The surface covered by our binder combined a hydrophobic patch, rich in phenylalanine, with many acidic side chains. It belonged to a HAD family hydrolase from Actinomycetota.

The target sequence: MIDAVLFDFDGVIRQWDEPDLWTFEAEAEAGIKSGTVFAAAFAADLHDPLTRGKLTWGQWRNETERRLVTDHGESVRPIVNKFFQFEGRIDAEMVELLERLPSQLRVGLLTNNHDQFEEYLQRMGLEDRFDVVINTHRIGVAKPDSGAYLTATTQLGVAPKRCLFIDDLEVNVAGGQAAGLVCHHFQHRQGLIRCLQELGIELIDLQK

The starting 69-residue minibinder: MSFEKAFLRLAGNYSIKFLLKILKNLVKKLEEKIKSNSKKSEKYKKIIPELEEFIEEIEEEKEEKEEEE

Computed backbone of the complex, before any changes:
């Protein structure tokens, strides 16, 4: 029934918990309201064009920094600089799961990301884990718009109803369902393993 | 009008939901660190109410935008 699996990246394969914690601790130590850096970085007038190819990572960083320094003074600058230096942490257990997927399944990535994403993926040695990588920055449409999902299923060569989409953000899951994909709202590895078993997908046993 | 409220009025629906996910995940992670008796537990206990207040402000702004549509 399922011929392809399509993964989100951030919140599924890459985790940000330690960088995010650091940022909130740094805000608190500086007397800055918790969440201030996140509110600036993920403002829609920056984040929406970023993930749709209208803004580069460098432009995003520079404008976020400018806004925060304007509003909070120079004391915020070290926090912002470190925030944009973080790269997250690859979840080794999720990478192991990717390796255990049956070889007949096509494996794709659909990520709302920026122009530095593909270089990161290559540096982490993960590029070859995916048959198709869809970075929304490159195609000009982002989740939850149907075009993002349908670009991915077209490149995977599968009908939407034969593609399992996995994402930790409910609005993206709803978008995938509306586009006709089978969807799993990711919370943890064990829940995904159960979902795969219910769909008749048997994970292979690795010799490492 | 606070800076955070002005920012939220400009935020798109997706960016609000994305930010809420980040903040709620962080609250959960801080609670885990407190439960595991991290040496920073007292600092984390002070941070959580600030995050919860911010989440509440974002949720109020999200509701206002949805009602206007």

All structures and binding effects were computed, and none was tested experimentally. Each variant was made from the best design so far, the parent sequence.

Basically, p.Phe7Val, p.Lys17Gln and p.Ile22Leu pushed predicted binding sharply upward. In the binder's second helix, Leu22 kept target Phe38 and Phe42 and added Trp16, perhaps fitting that aromatic patch better. Gln17 still met target Val171, while Val7 lost target Ala39. All three mutations entered the parent sequence.

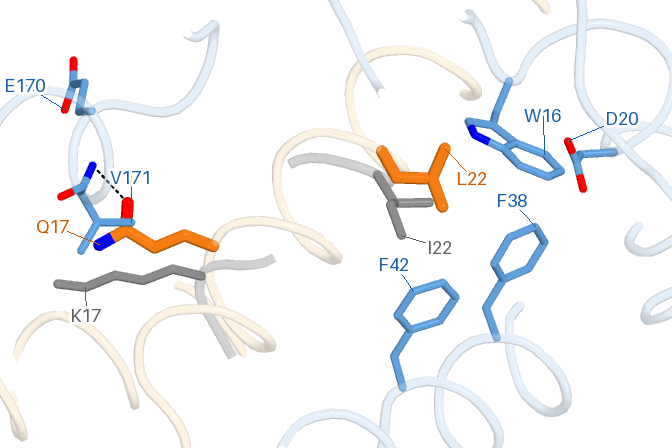
Mutations p.Ile22Leu and p.Lys17Gln, old side chains gray and new orange, with target Trp16, Phe38, Phe42 and Val171 in blue. Dashes in these pictures mark polar contacts in a single prediction; the text goes by what most predictions agree on, which may be fewer bonds.

Our model suggested that p.Leu30Val, p.Leu51Tyr and p.Glu53Pro severely hindered recognition. No reliable pose emerged. Leu30 had touched target Leu21, Leu51 had met target Phe24, and Glu53 had paired with target Lys33. Proline may also have disrupted the third helix.

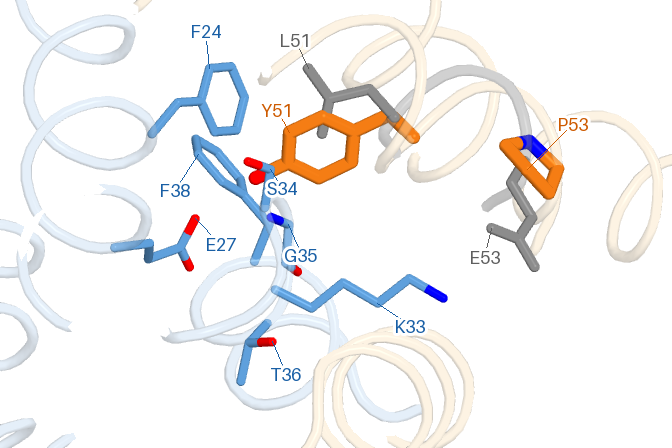
Mutations p.Leu51Tyr and p.Glu53Pro, overlaid on the parent pose near target Phe24 and Lys33.

For predicted binding, p.Gly12Asn, p.Leu22Glu and p.Ile34Val were very harmful. Asn12 gained a hydrogen bond to target Asp48, but Glu22 traded aromatic packing for a place beside target Asp20, where the like charges probably repelled.

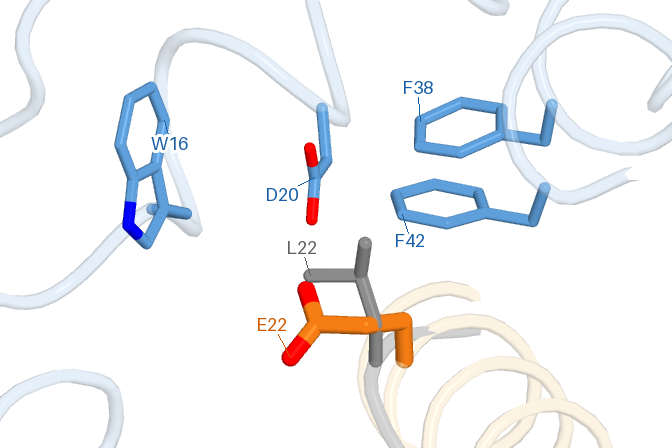
Mutation p.Leu22Glu with target Trp16, Asp20, Phe38 and Phe42.

Together, p.Arg9Lys, p.Leu51Asn and p.Phe54Met pushed modeled binding far downward. Although still positive, Lys9 lost the first helix's salt bridge to target Asp45. Asn51 set a polar amide against target Phe24, plausibly a poor substitute for leucine.

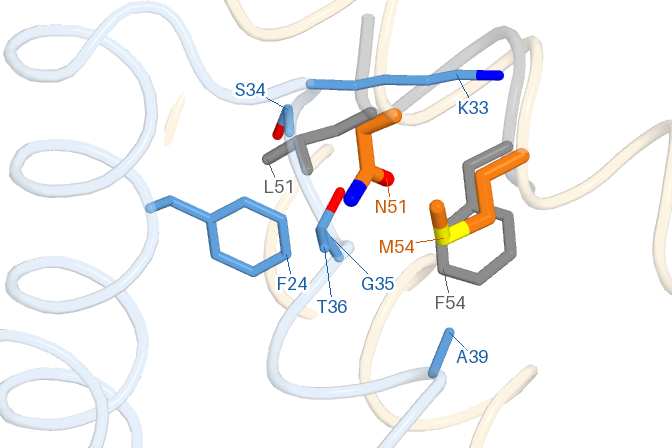
Mutations p.Phe54Met and p.Leu51Asn with target Phe24, Gly35 and Ala39.

Our model suggested that p.Arg9Gln, p.Leu19Tyr and p.Phe54Met greatly impaired recognition. The bridge to target Asp45 disappeared again. The bulkier Tyr19 kept target Phe38 but lost Phe42, and the binder shifted, possibly for lack of room.

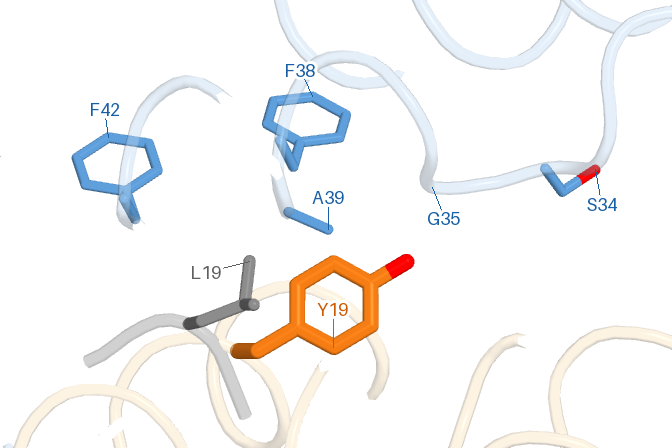
Mutation p.Leu19Tyr with target Phe38, Ala39 and Phe42.

For computed binding, p.Ala11Glu, p.Phe18Asp and p.Lys29Arg were highly damaging, and the binder could not be placed with confidence. Phe18 had rested against target Asp10, Phe42 and Leu169, so aspartate presumably sacrificed packing while bringing negative charge toward an acid.

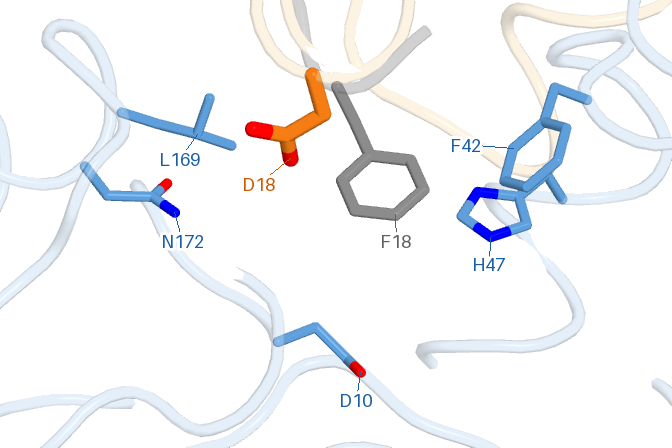
Mutation p.Phe18Asp, overlaid on the parent pose near target Asp10, Phe42 and Leu169.

Basically, p.Phe3Gln, p.Lys5His and p.Phe18Ile drove predicted binding steeply downward. Positions 3 and 5 had offered little contact. The smaller Ile18 kept only target Phe42, losing Asp10 and Leu169, which suggested that reach mattered here.

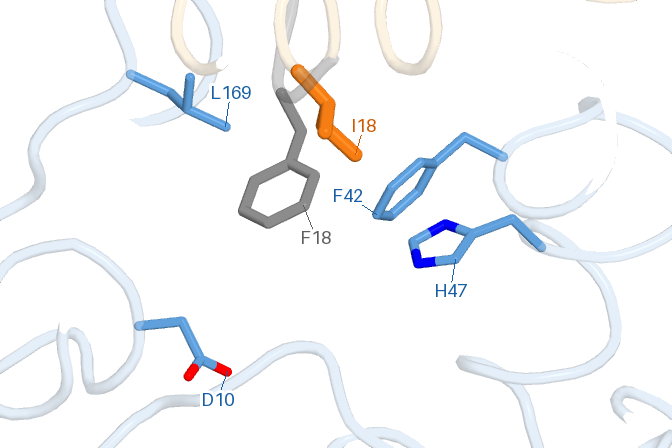
Mutation p.Phe18Ile with target Asp10, Phe42 and Leu169.

Our model indicated that p.Ser2Glu, p.Ser15Asn and p.Phe54Met strongly hindered recognition. Ser15 had hydrogen-bonded to target His47 and Asp48; asparagine exchanged the latter for the backbone of target Phe42. Met54 appeared in yet another poor variant, but its own effect was never isolated.

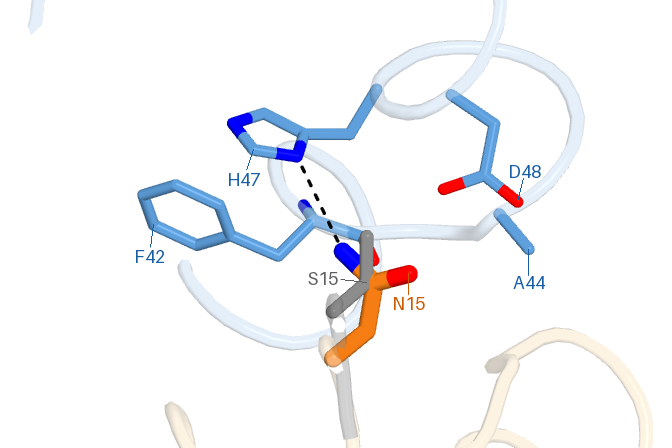
Mutation p.Ser15Asn with target Phe42, His47 and Asp48.

For modeled binding, p.Ser2Asp, p.Leu19Phe and p.Leu22His were very detrimental. Positions 19 and 22 both lost target Phe42. His22 formed a hydrogen bond to target Asp20, apparently too little to repay the lost hydrophobic packing.

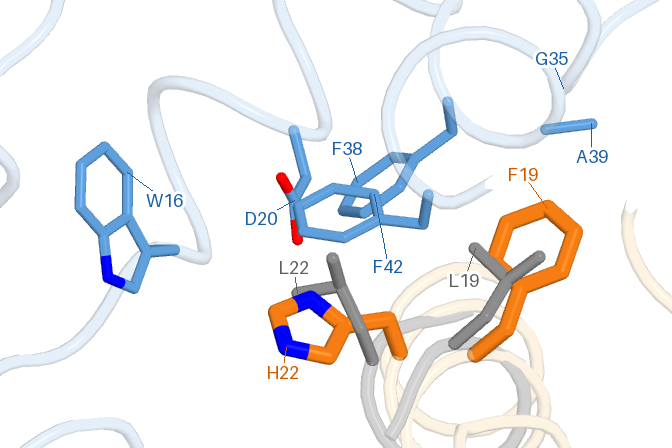
Mutations p.Leu22His and p.Leu19Phe with target Asp20, Phe38 and Phe42.

Together, p.Arg9Tyr, p.Tyr14Glu and p.Leu30Glu sent expected binding far downward. Glu14 hydrogen-bonded to target Asn112 but lost the ring's contact with target His47. Glu30 lay near target Glu18, another likely repulsion, and Tyr9 could form no salt bridge.

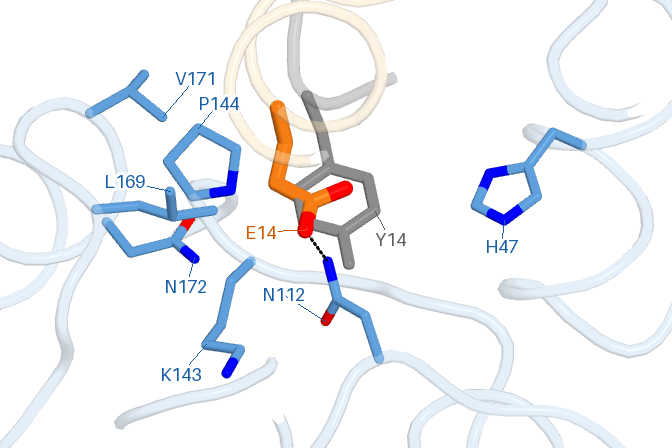
Mutation p.Tyr14Glu with target His47, Asn112 and Leu169.

Our model suggested that p.Leu23Glu, p.Glu53Asp and p.Phe54Lys badly hindered recognition. Without a trustworthy pose, the reason stayed tentative. Charges replaced hydrophobic groups near target Phe24 and Ala39, and the acid that had paired with target Lys33 was shortened.

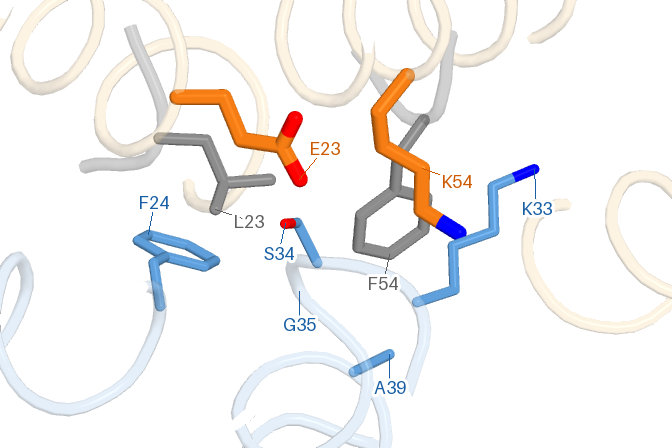
Mutations p.Phe54Lys and p.Leu23Glu with target Phe24, Lys33 and Ala39.

For predicted binding, p.Ser2Leu, p.Phe18Arg and p.Leu26Tyr were beneficial. Arg18 preserved packing against target Phe42 and Leu169, formed salt bridges to target Asp8 and Asp168, and hydrogen-bonded to the backbone of target Asp10. Tyr26 kept leucine's neighbors, adding target Trp16 and a hydrogen bond to target Asp20. Either could have explained the gain, whereas Leu2 made no lasting contact. This variant became the parent sequence.

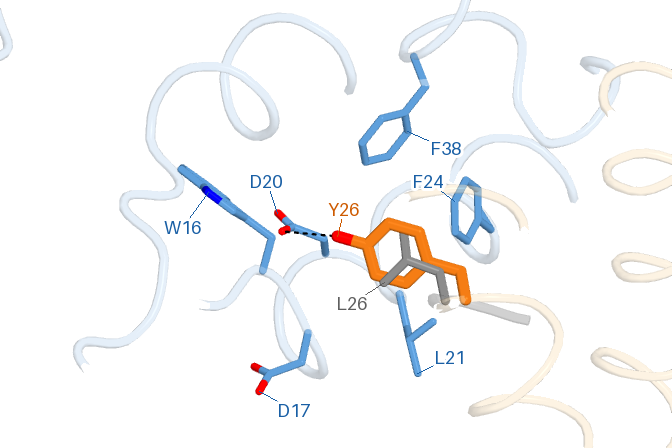
Mutation p.Leu26Tyr with target Trp16, Asp20, Phe24 and Phe38.

Basically, p.Ser15Ile, p.Lys29Met and p.Leu30Phe left predicted binding about where it was. Ile15 gave up hydrogen bonds to target His47 and Asp48 but gained packing on target Phe42 and Ala44, while Phe30 reached target Phe24 and Glu25. Gains and losses may have canceled, and the parent sequence stayed.

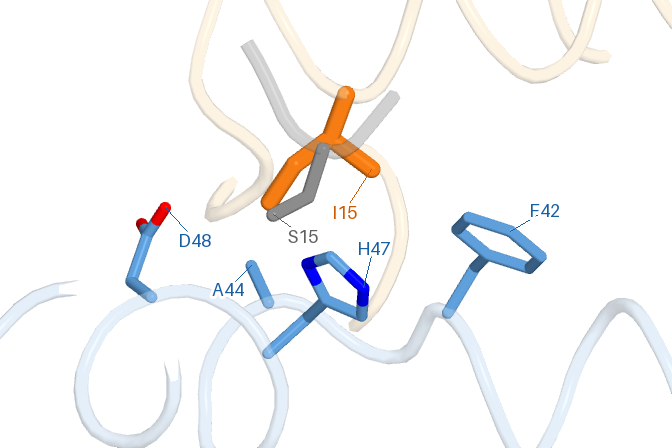
Mutation p.Ser15Ile with target Phe42, Ala44, His47 and Asp48.

Our model suggested that p.Tyr14Leu, p.Lys21His and p.Leu22Ile greatly weakened recognition. Leu14 left target His47, Asn112 and Leu169 for other neighbors. His21 hydrogen-bonded to target Asp168 but lacked lysine's salt bridge. Ile22 kept both target phenylalanines, so the other mutations seemed likelier causes.

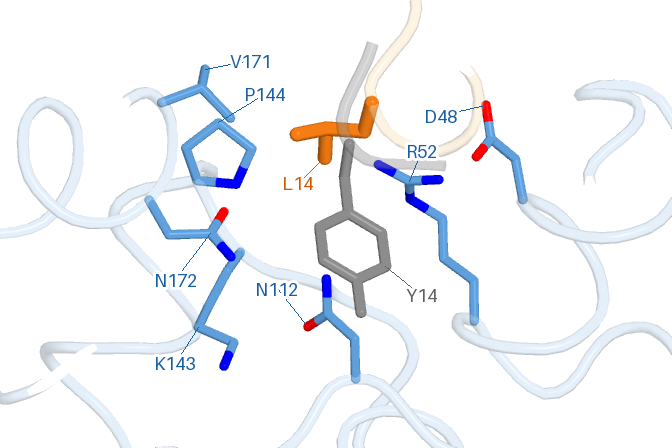
Mutation p.Tyr14Leu with target Asn112, Lys143, Pro144 and Val171.

For computed binding, p.Leu23Met, p.Glu50Ser and p.Leu51Tyr were very harmful, leaving no dependable pose. Glu50 had hydrogen-bonded to target Ser34, perhaps beyond a serine's reach. Both variants carrying Tyr51 lacked a clear pose, hinting at crowding near target Phe24.

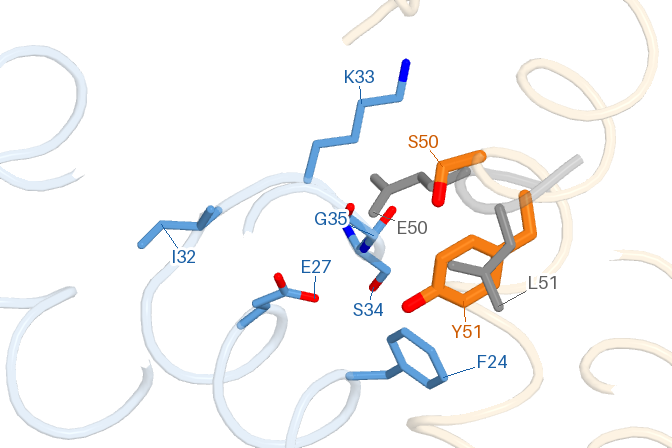
Mutations p.Leu51Tyr and p.Glu50Ser, overlaid on the parent pose near target Phe24 and Ser34.

Together, p.Phe3Glu, p.Asn13Leu and p.Tyr26Phe moved modeled binding essentially nowhere, and were not kept. Phe26 retained tyrosine's packing without the hydrogen bond to target Asp20, and Leu13 lost the one to target Asp48. At position 26, the ring apparently mattered more than the hydroxyl.

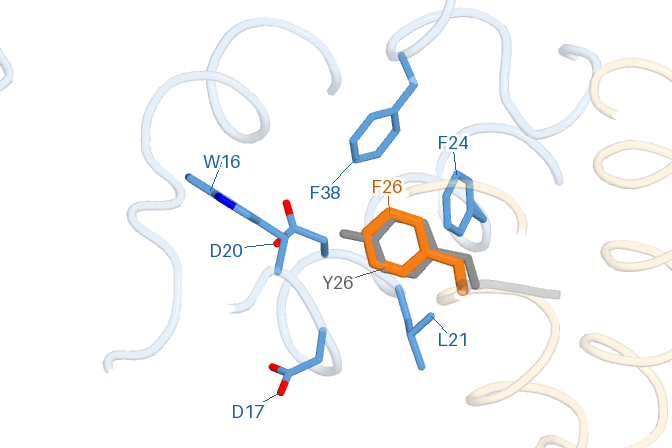
Mutation p.Tyr26Phe with target Trp16, Asp20, Phe24 and Phe38.

Our model suggested that p.Phe3Thr, p.Ser15Ile and p.Lys43Met hindered recognition. Thr3 lost target Ala39, Ile15 again lacked serine's hydrogen bonds, and Met43 added contact with target Ala28 and Glu29. Similar losses at positions 3 and 15 had been tolerated, so the contacts did not settle the cause.

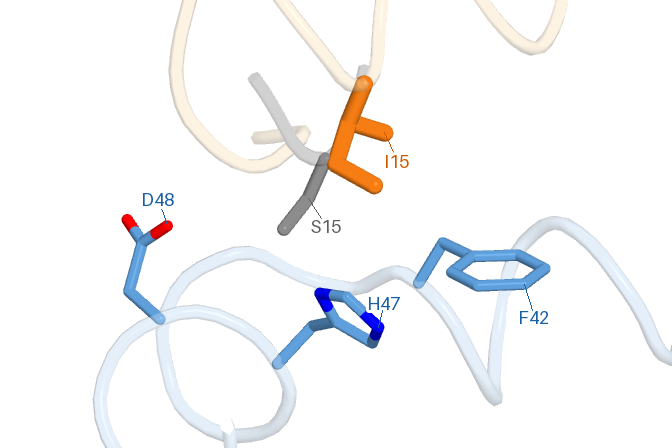
Mutation p.Ser15Ile with target Phe42, His47 and Asp48.

The best design overall carried p.Ser2Leu, p.Phe7Val, p.Lys17Gln, p.Phe18Arg, p.Ile22Leu and p.Leu26Tyr. Its interface was modeled confidently, and its predicted binding was far better than at the start.

Its sequence: MLFEKAVLRLAGNYSIQRLLKLLKNYVKKLEEKIKSNSKKSEKYKKIIPELEEFIEEIEEEKEEKEEEE

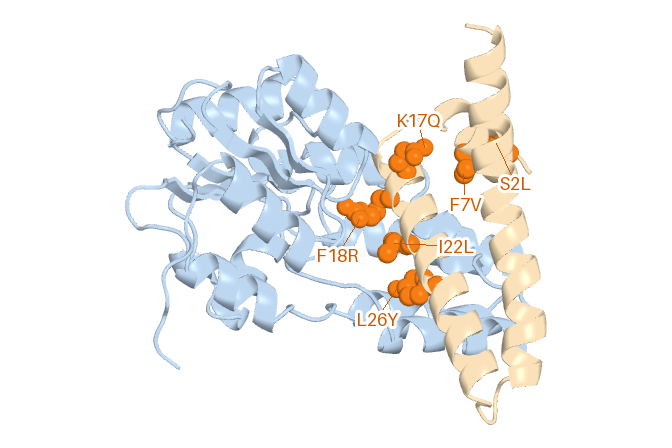
The final complex, target pale blue and binder pale orange, with mutated side chains as orange spheres.

What, then, did this target want? Because mutations came in threes, the lessons for single positions remained inferences. The predictions favored an interface carried by the binder's second helix, with Leu19 and Leu22 on target Phe38 and Phe42, and an aromatic ring at position 26 beside target Trp16 and Phe24. They favored long, positive side chains at 18 and 21, facing the acids around target Asp168, and Tyr14 against target His47. Serine suited position 15, although isoleucine was tolerated in one combination.

In the third helix, the predictions favored keeping Glu50 at target Ser34, Glu53 at target Lys33, and hydrophobic Leu51 and Phe54. They argued against acids at binder positions 18, 22 and 30, larger rings at 19 and 51, polar replacements on the hydrophobic patch, and proline within that helix.